Mutating a minibinder against bacterial phosphoribosyl-ATP pyrophosphatase

The target is a bacterial phosphoribosyl-ATP pyrophosphatase.

Target sequence: MDQPTRPIDALEETVRQRAADSDASKSYTAKLLAGGVEKIGPKVTEEAGEVVEAAAEPGDEGRAHFVYEVGDLLYHTLVLCRWRGVDLSEVEAELARRFGTSGIAEKESRPKTS

Starting binder sequence: SGEAYRTFREILGQVRDAWPLFAEDEEKLERGVMAKFARRLKKMPYSEAEREAILREMRVLFREVVRELRAQ

Folding the sequences together gives this model.
Amino acid sequence: MDQPTRPIDALEETVRQRAADSDASKSYTAKLLAGGVEKIGPKVTEEAGEVVEAAAEPGDEGRAHFVYEVGDLLYHTLVLCRWRGVDLSEVEAELARRFGTSGIAEKESRPKTS
Amino acid sequence: SGEAYRTFREILGQVRDAWPLFAEDEEKLERGVMAKFARRLKKMPYSEAEREAILREMRVLFREVVRELRAQ
């Protein structure tokens, strides 16, 4: 069994395929991309608000709803990334720089001399 | 009415676009879709009875869309 494709990478590929559609009226994603940041941006903001609302819901049902809404936020964020010409890997590289940078290792290797 | 239908069509559009990622568990997908739509309906000027009627109608529509997606 080969290593499975991560769901977020598969979602990015789906968005990429819809961006290549020649007829923007054929899909929801293509319509968003044709509308640009002015169409996509409010959807990102709306989904972020729904994530926050779902986070306050109790129990297993609230948890399931929260997971669904986070998925929707990620989807619309990836559409905006595609419109801007940014791949998810570029975002991941920035995050990786923050987590395991040699700058952190360099600071910890310095002797405390003050 | 029109806002409710437009809102549900947008949700369905997302499902259609990413169908391969959703197809594995239709029951879970339906619960998520209907919960999201119900939350949005609460923000619209409908009575509780009207919301219940809209939810019943949209669930039927959702199930028809899923059958179409699965058959392709």
């Amino acid at each position: 069994m080969d290593q499975p494709t991560r769901p977020i990478d598969a979602l990015e590929e789906t968005v990429r395929q819809r961006a290549a559609d020649s007829d923007a009226s054929k899909s929801y994603t293509a319509k968003l991309l044709a509308g640009g940041v002015e169409k996509i941006g409010p959807k990102v903001t709306e989904e972020a608000g729904e994530v926050v609302e779902a986070a306050a819901e109790p129990g297993d049902e609230g948890r399931a709803h929260f997971v669904y809404e986070v998925g929707d936020l990620l989807y619309h964020t990836l559409v905006l990334c595609r419109w801007r010409g940014v791949d998810l890997s570029e975002v991941e590289a920035e995050l990786a720089r923050r987590f395991g940078t040699s700058g952190i290792a360099e600071k910890e290797s310095r002797p405390k001399t003050s | 009415s029109g806002e409710a239908y437009r809102t549900f069509r947008e949700i369905l559009g997302q499902v259609r676009d990413a169908w391969p990622l959703f197809a594995e568990d239709e029951e879970k997908l339906e619960r998520g879709v209907m919960a999201k739509f119900a939350r949005r309906l609460k923000k619209m000027p409908y009575s509780e009875a009207e919301r219940e009627a809209i939810l019943r109608e949209m669930r039927v529509l959702f199930r028809e869309v899923v059958r179409e997606l699965r058959a392709q």

All structures and effects described here come from computer predictions, not from measurement.

Benchmarked against the starting design, which is the first baseline, the D17Y candidate ranks far lower for predicted binding. D17, in the binder's first helix, forms a salt bridge with target R18 and hydrogen bonds to the backbone of target Y28 and T29. Tyrosine probably cannot replace a compact carboxylate there, and the binder can no longer be placed reliably.

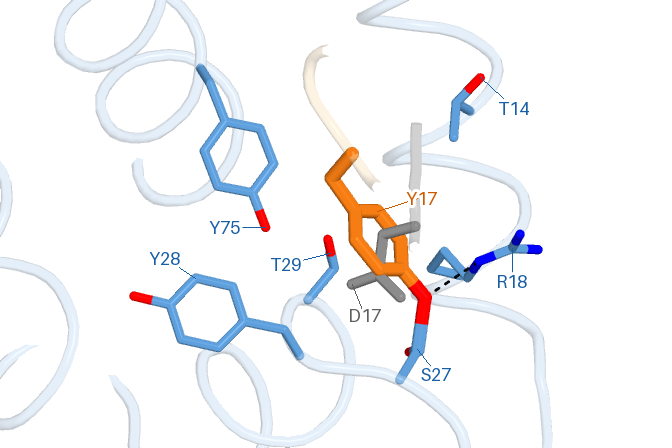
D17Y near target R18, Y28 and T29, with the old side chain gray, the new one orange and target residues blue. Only one of the repeated predictions is pictured each time, with dashes for its possible hydrogen bonds; the text goes by what most predictions agree on, which may be fewer bonds.

With R9M, the predicted association seems to hold. Methionine removes a first-helix positive charge near target K31 but makes no lasting contact itself, suggesting that the repulsion costs little. The baseline keeps R9.

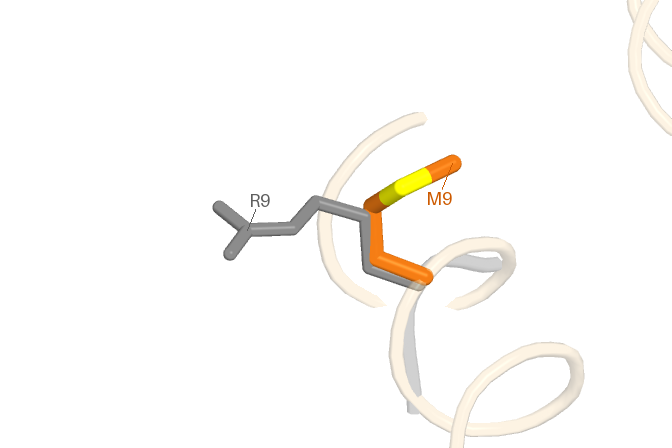
R9M, with no target residue close enough to be drawn.

With D17E installed, the design is expected to be an inferior binder. Glutamate keeps the charge that pairs with target R18, yet the binding mode becomes uncertain. The hydrogen bonds to target Y28 and T29 may require aspartate's shorter reach.

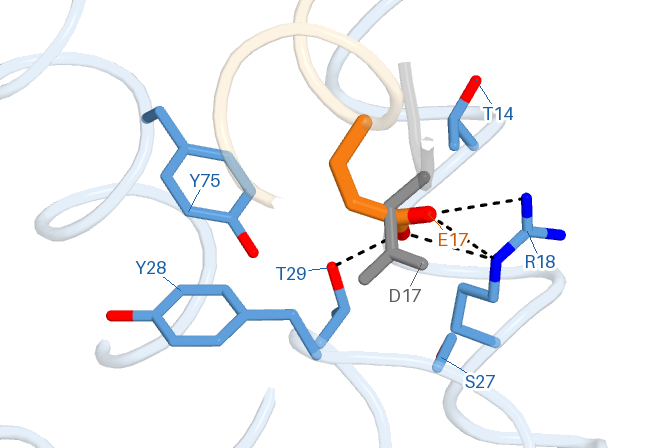
D17E beside target R18, Y28 and T29.

Swapping in G32A is predicted to leave binding about as strong. In the second helix, alanine rests against target Y68, which glycine only grazes. The added contact brings no evident benefit, and the mutation is not retained.

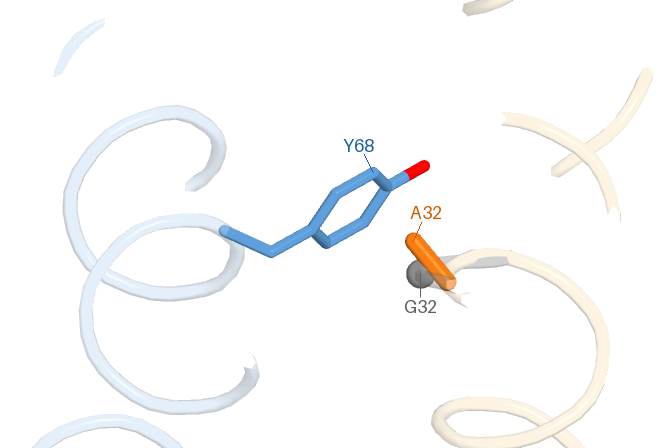
G32A beside target Y68.

Compared with the baseline, the G13P candidate ranks far lower for computed binding. G13 only brushes target Y28, but it lies within the first helix. Proline probably distorts that helix, which would explain why no dependable complex emerges.

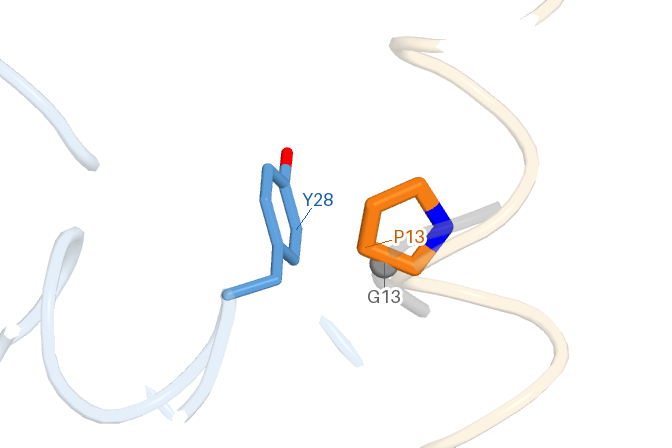
G13P beside target Y28.

With E10R+Q14M+R16H, the modelled association deteriorates sharply. In the baseline, E10 pairs with target K43, Q14 lies against target Y28 and Y75, and R16 hardly reaches target R18. The candidate has no reliable placement. Reversing the charge opposite target K43 is a plausible cause, but none of these first-helix mutations is isolated.

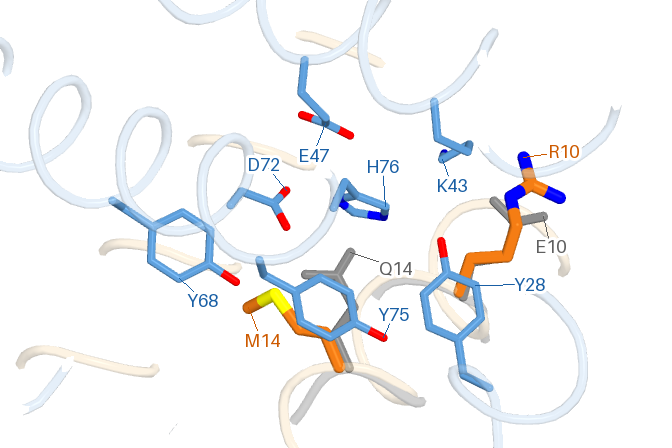
Q14M and E10R among target Y28, K43, D72 and Y75.

Carrying A35G+R39K+R40P, the design is expected to be a far inferior binder. A35 skims target H65, while the two arginines form salt bridges with target E46, E47, E50, E53 and E57. Glycine and proline may destabilize the second helix that presents these charges, though the candidate's position is too uncertain to show new contacts.

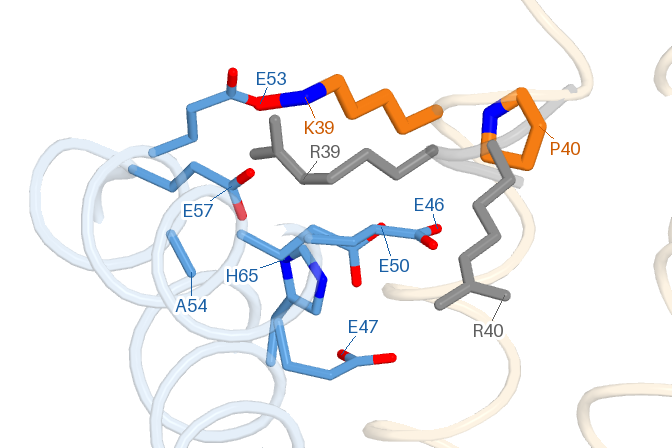
R39K and R40P facing target E46, E47, E50, E53 and E57.

Swapping in Q14L is predicted to make a much stronger binder. Leucine gives up glutamine's hydrogen bond to target D72 but stays against target Y28 and Y75. These aromatic rings probably favor a nonpolar partner, which is less costly to bury than an amide. This candidate becomes the baseline.

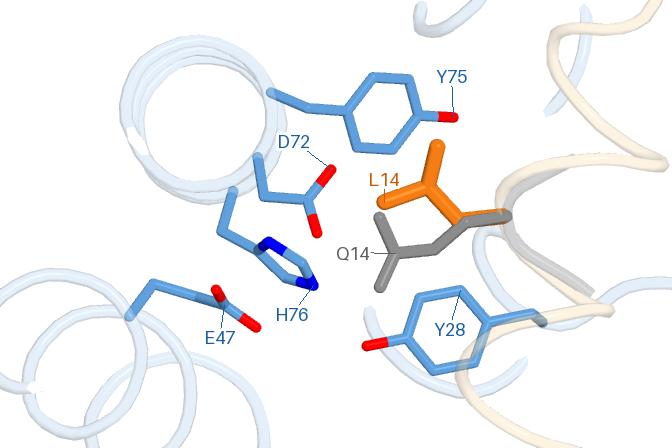
Q14L beside target Y28, D72 and Y75.

Against the new baseline, E10R+R31H+R39E ranks far lower for predicted binding. Two charge reversals remove favorable pairings, of E10 with target K43 and of R39 with target E57 and E69, while second-helix R31 has only a glancing contact with target H65. Repulsion could explain why the binder finds no convincing position, although the individual effects cannot be separated.

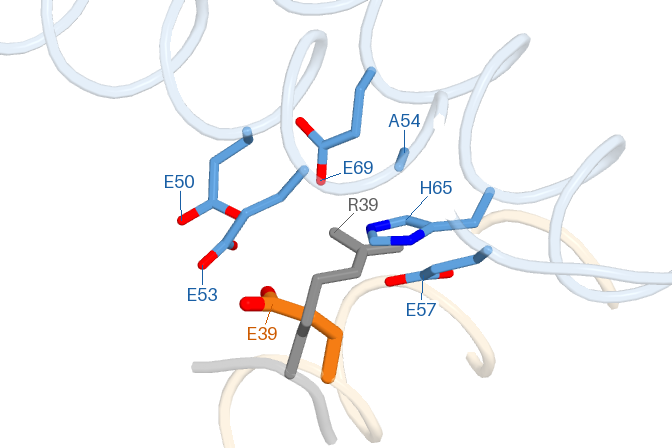
R39E near target E53, E57 and E69.

With K36F, the computed association weakens greatly. K36 reaches from the second helix into a cluster of target carboxylates, E47, E50, E69 and D72. Phenylalanine presumably leaves their charge uncompensated, and the complex is no longer modelled with confidence.

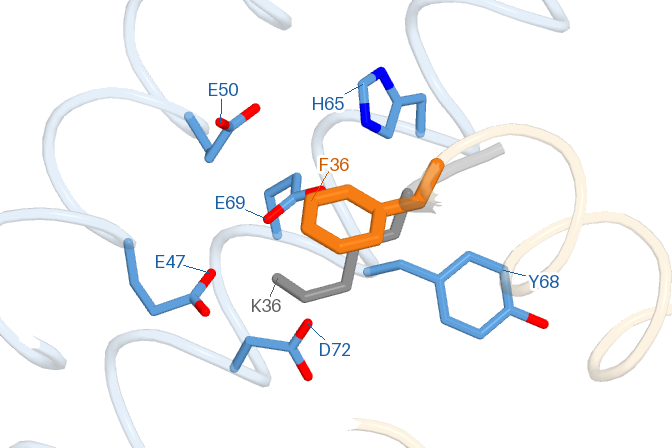
K36F among target E47, E50, E69 and D72.

With L14E+L21Q+R39V installed, the design is expected to bind far more weakly. E14 still meets target Y28 and Y75 but brings negative charge near target D72. In the first helix, Q21 keeps leucine's contact with target A10 but trades target L11 for a hydrogen bond to target T14. V39 loses arginine's salt bridges. Any of these changes could contribute.

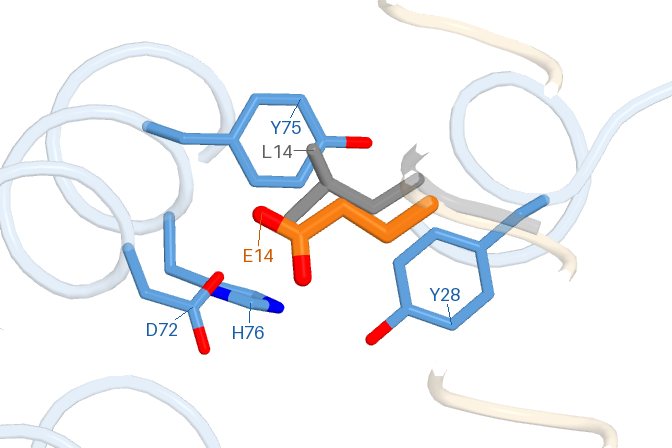
L14E beside target Y28, D72 and Y75.

Swapping in I11E leaves predicted binding about the same. First-helix I11 scarcely meets target Y68, whereas glutamate hydrogen bonds to it but sits near target E47 and D72. The new bond and the repulsion may cancel, and the baseline is unchanged.

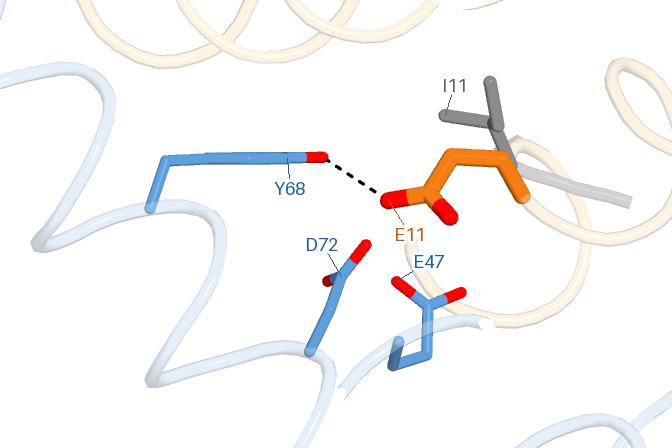
I11E near target E47, Y68 and D72.

Benchmarked against the baseline, V33I+R39V+R40K ranks lower for modelled binding. In the second helix, I33 preserves valine's contact with target Y68. V39 lies against target H65 without arginine's salt bridges, and K40 pairs with target E46 and E50 but no longer E47. Weaker charge pairing may matter, as may the extra bulk at position 33.

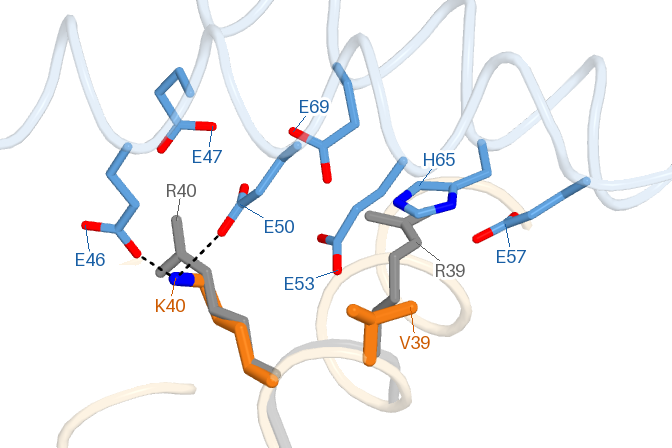
R39V and R40K near target E46, E50, E57 and H65.

With R40Y, the predicted association deteriorates greatly. Arginine pairs with target E46, E47 and E50, although it also lies near the like charge of target K43. Tyrosine makes no persistent contact. The lost salt bridges may contribute, but this candidate cannot distinguish their loss from the cost of introducing a bulky ring.

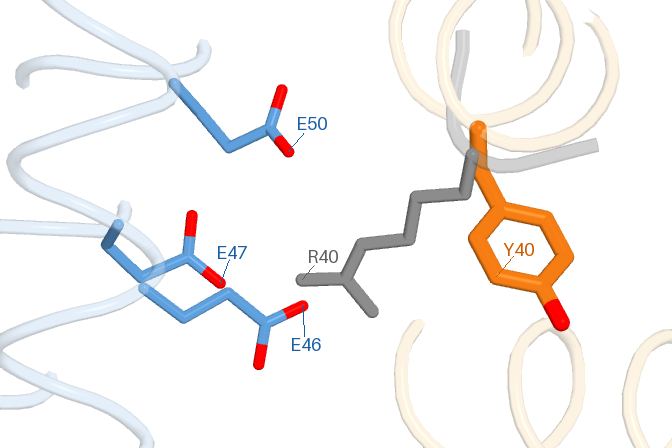
R40Y facing target E46, E47 and E50.

With D17Y installed, this time alongside L14, the design is expected to be a far inferior binder. Aspartate's hydrogen bonds to target Y28 and T29 are forfeited, and the placement again becomes unreliable. The nearby leucine apparently cannot compensate.

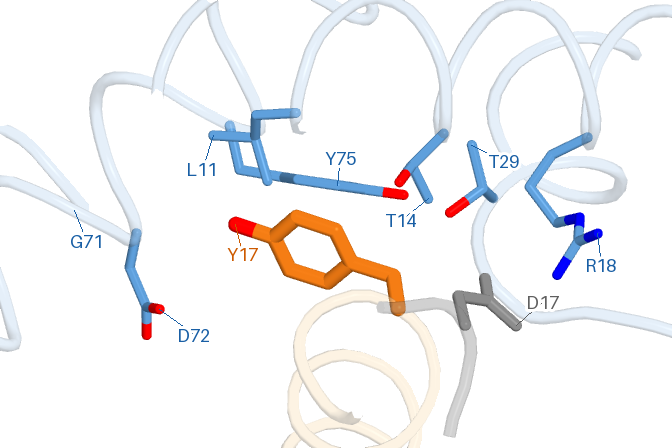
D17Y laid onto the earlier design's pose, near target T14, R18, T29 and Y75.

Swapping in V33L is predicted to leave a much weaker binder. Both side chains touch target Y68, while binder L29 gains contact with that ring and binder R39 loses its salt bridge to target E69. Leucine may shift the helix, but the contacts do not clearly explain so large a loss.

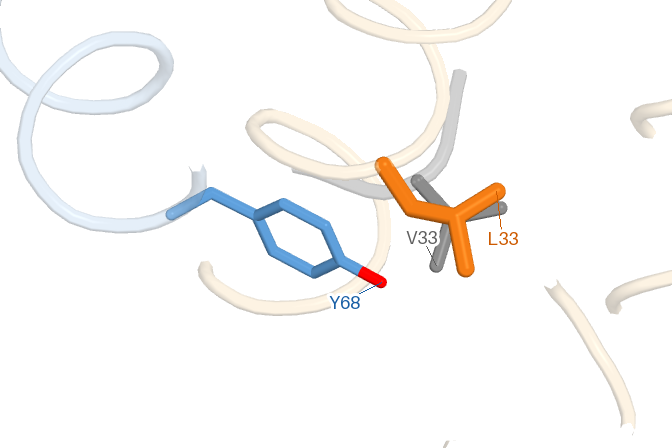
V33L beside target Y68.

Relative to the baseline, A35L ranks higher for computed binding. Alanine meets only target H65, whereas leucine extends from the second helix to target E61 and A64 as well. Covering more surface probably accounts for the gain, and A35L joins Q14L in the baseline.

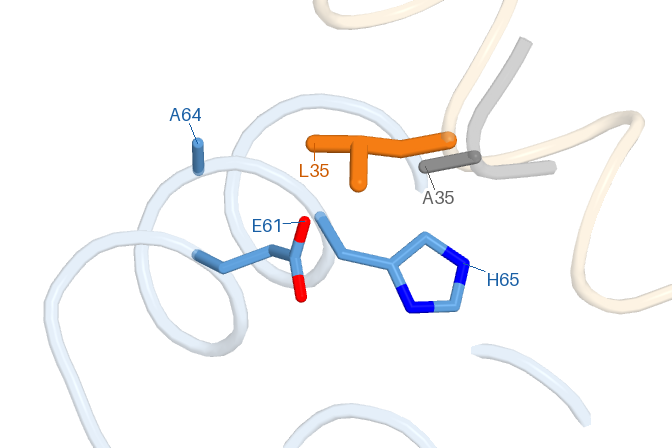
A35L beside target E61, A64 and H65.

With I11E+R40A+E50Q, the predicted association seems to improve. E11 lies against target Y68 and hydrogen bonds to it, despite nearby target E47 and D72. A40 gives up arginine's salt bridges but also its proximity to target K43. Binder position 50, in the third helix, has no lasting target contact before or after. I11E alone is neutral on an earlier baseline, and no single mutation can take the credit here. The R40 salt bridges do appear dispensable in this combination, and all three mutations are kept.

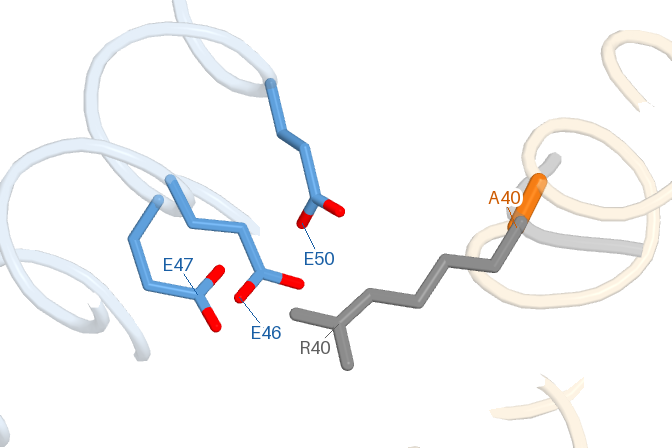
R40A facing target E46, E47 and E50.

The best design overall is I11E+Q14L+A35L+R40A+E50Q, which has a confidently modelled interface and is predicted to bind far better than the start.

Final binder sequence: SGEAYRTFREELGLVRDAWPLFAEDEEKLERGVMLKFARALKKMPYSEAQREAILREMRVLFREVVRELRAQ

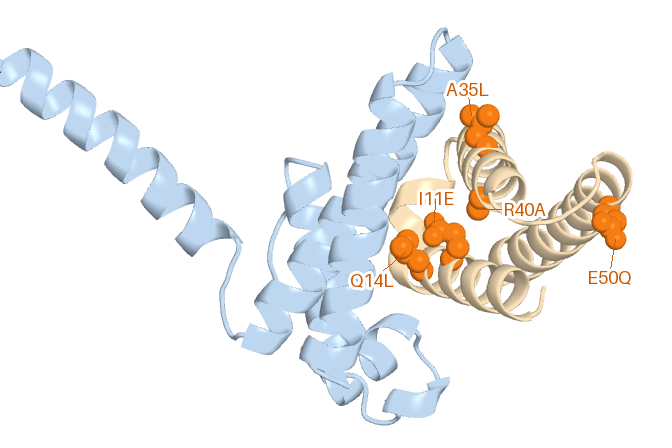
The whole final complex, with the target pale blue, the binder pale orange and side chains that differ from the start as orange spheres.

The predictions favor a binder that combines nonpolar contacts with well-placed charges along two helices. On the first, they favor leucine at position 14 against target Y28 and Y75, and aspartate at 17 for the target backbone at Y28 and T29. On the second, they favor valine at 33 against target Y68, leucine at 35 across target E61, A64 and H65, and lysine at 36 within the target's acidic cluster. The best design also keeps E10 opposite target K43, L21 against target A10 and L11, and R39 beside target glutamates, although these positions are changed only in combinations.

The predictions disfavor longer side chains at binder position 17, leucine at 33, and aromatic rings at 36 or 40, though position 40 accepts alanine in the final combination. Candidates that put proline in either helix, or reverse charges paired with the target, also fare poorly.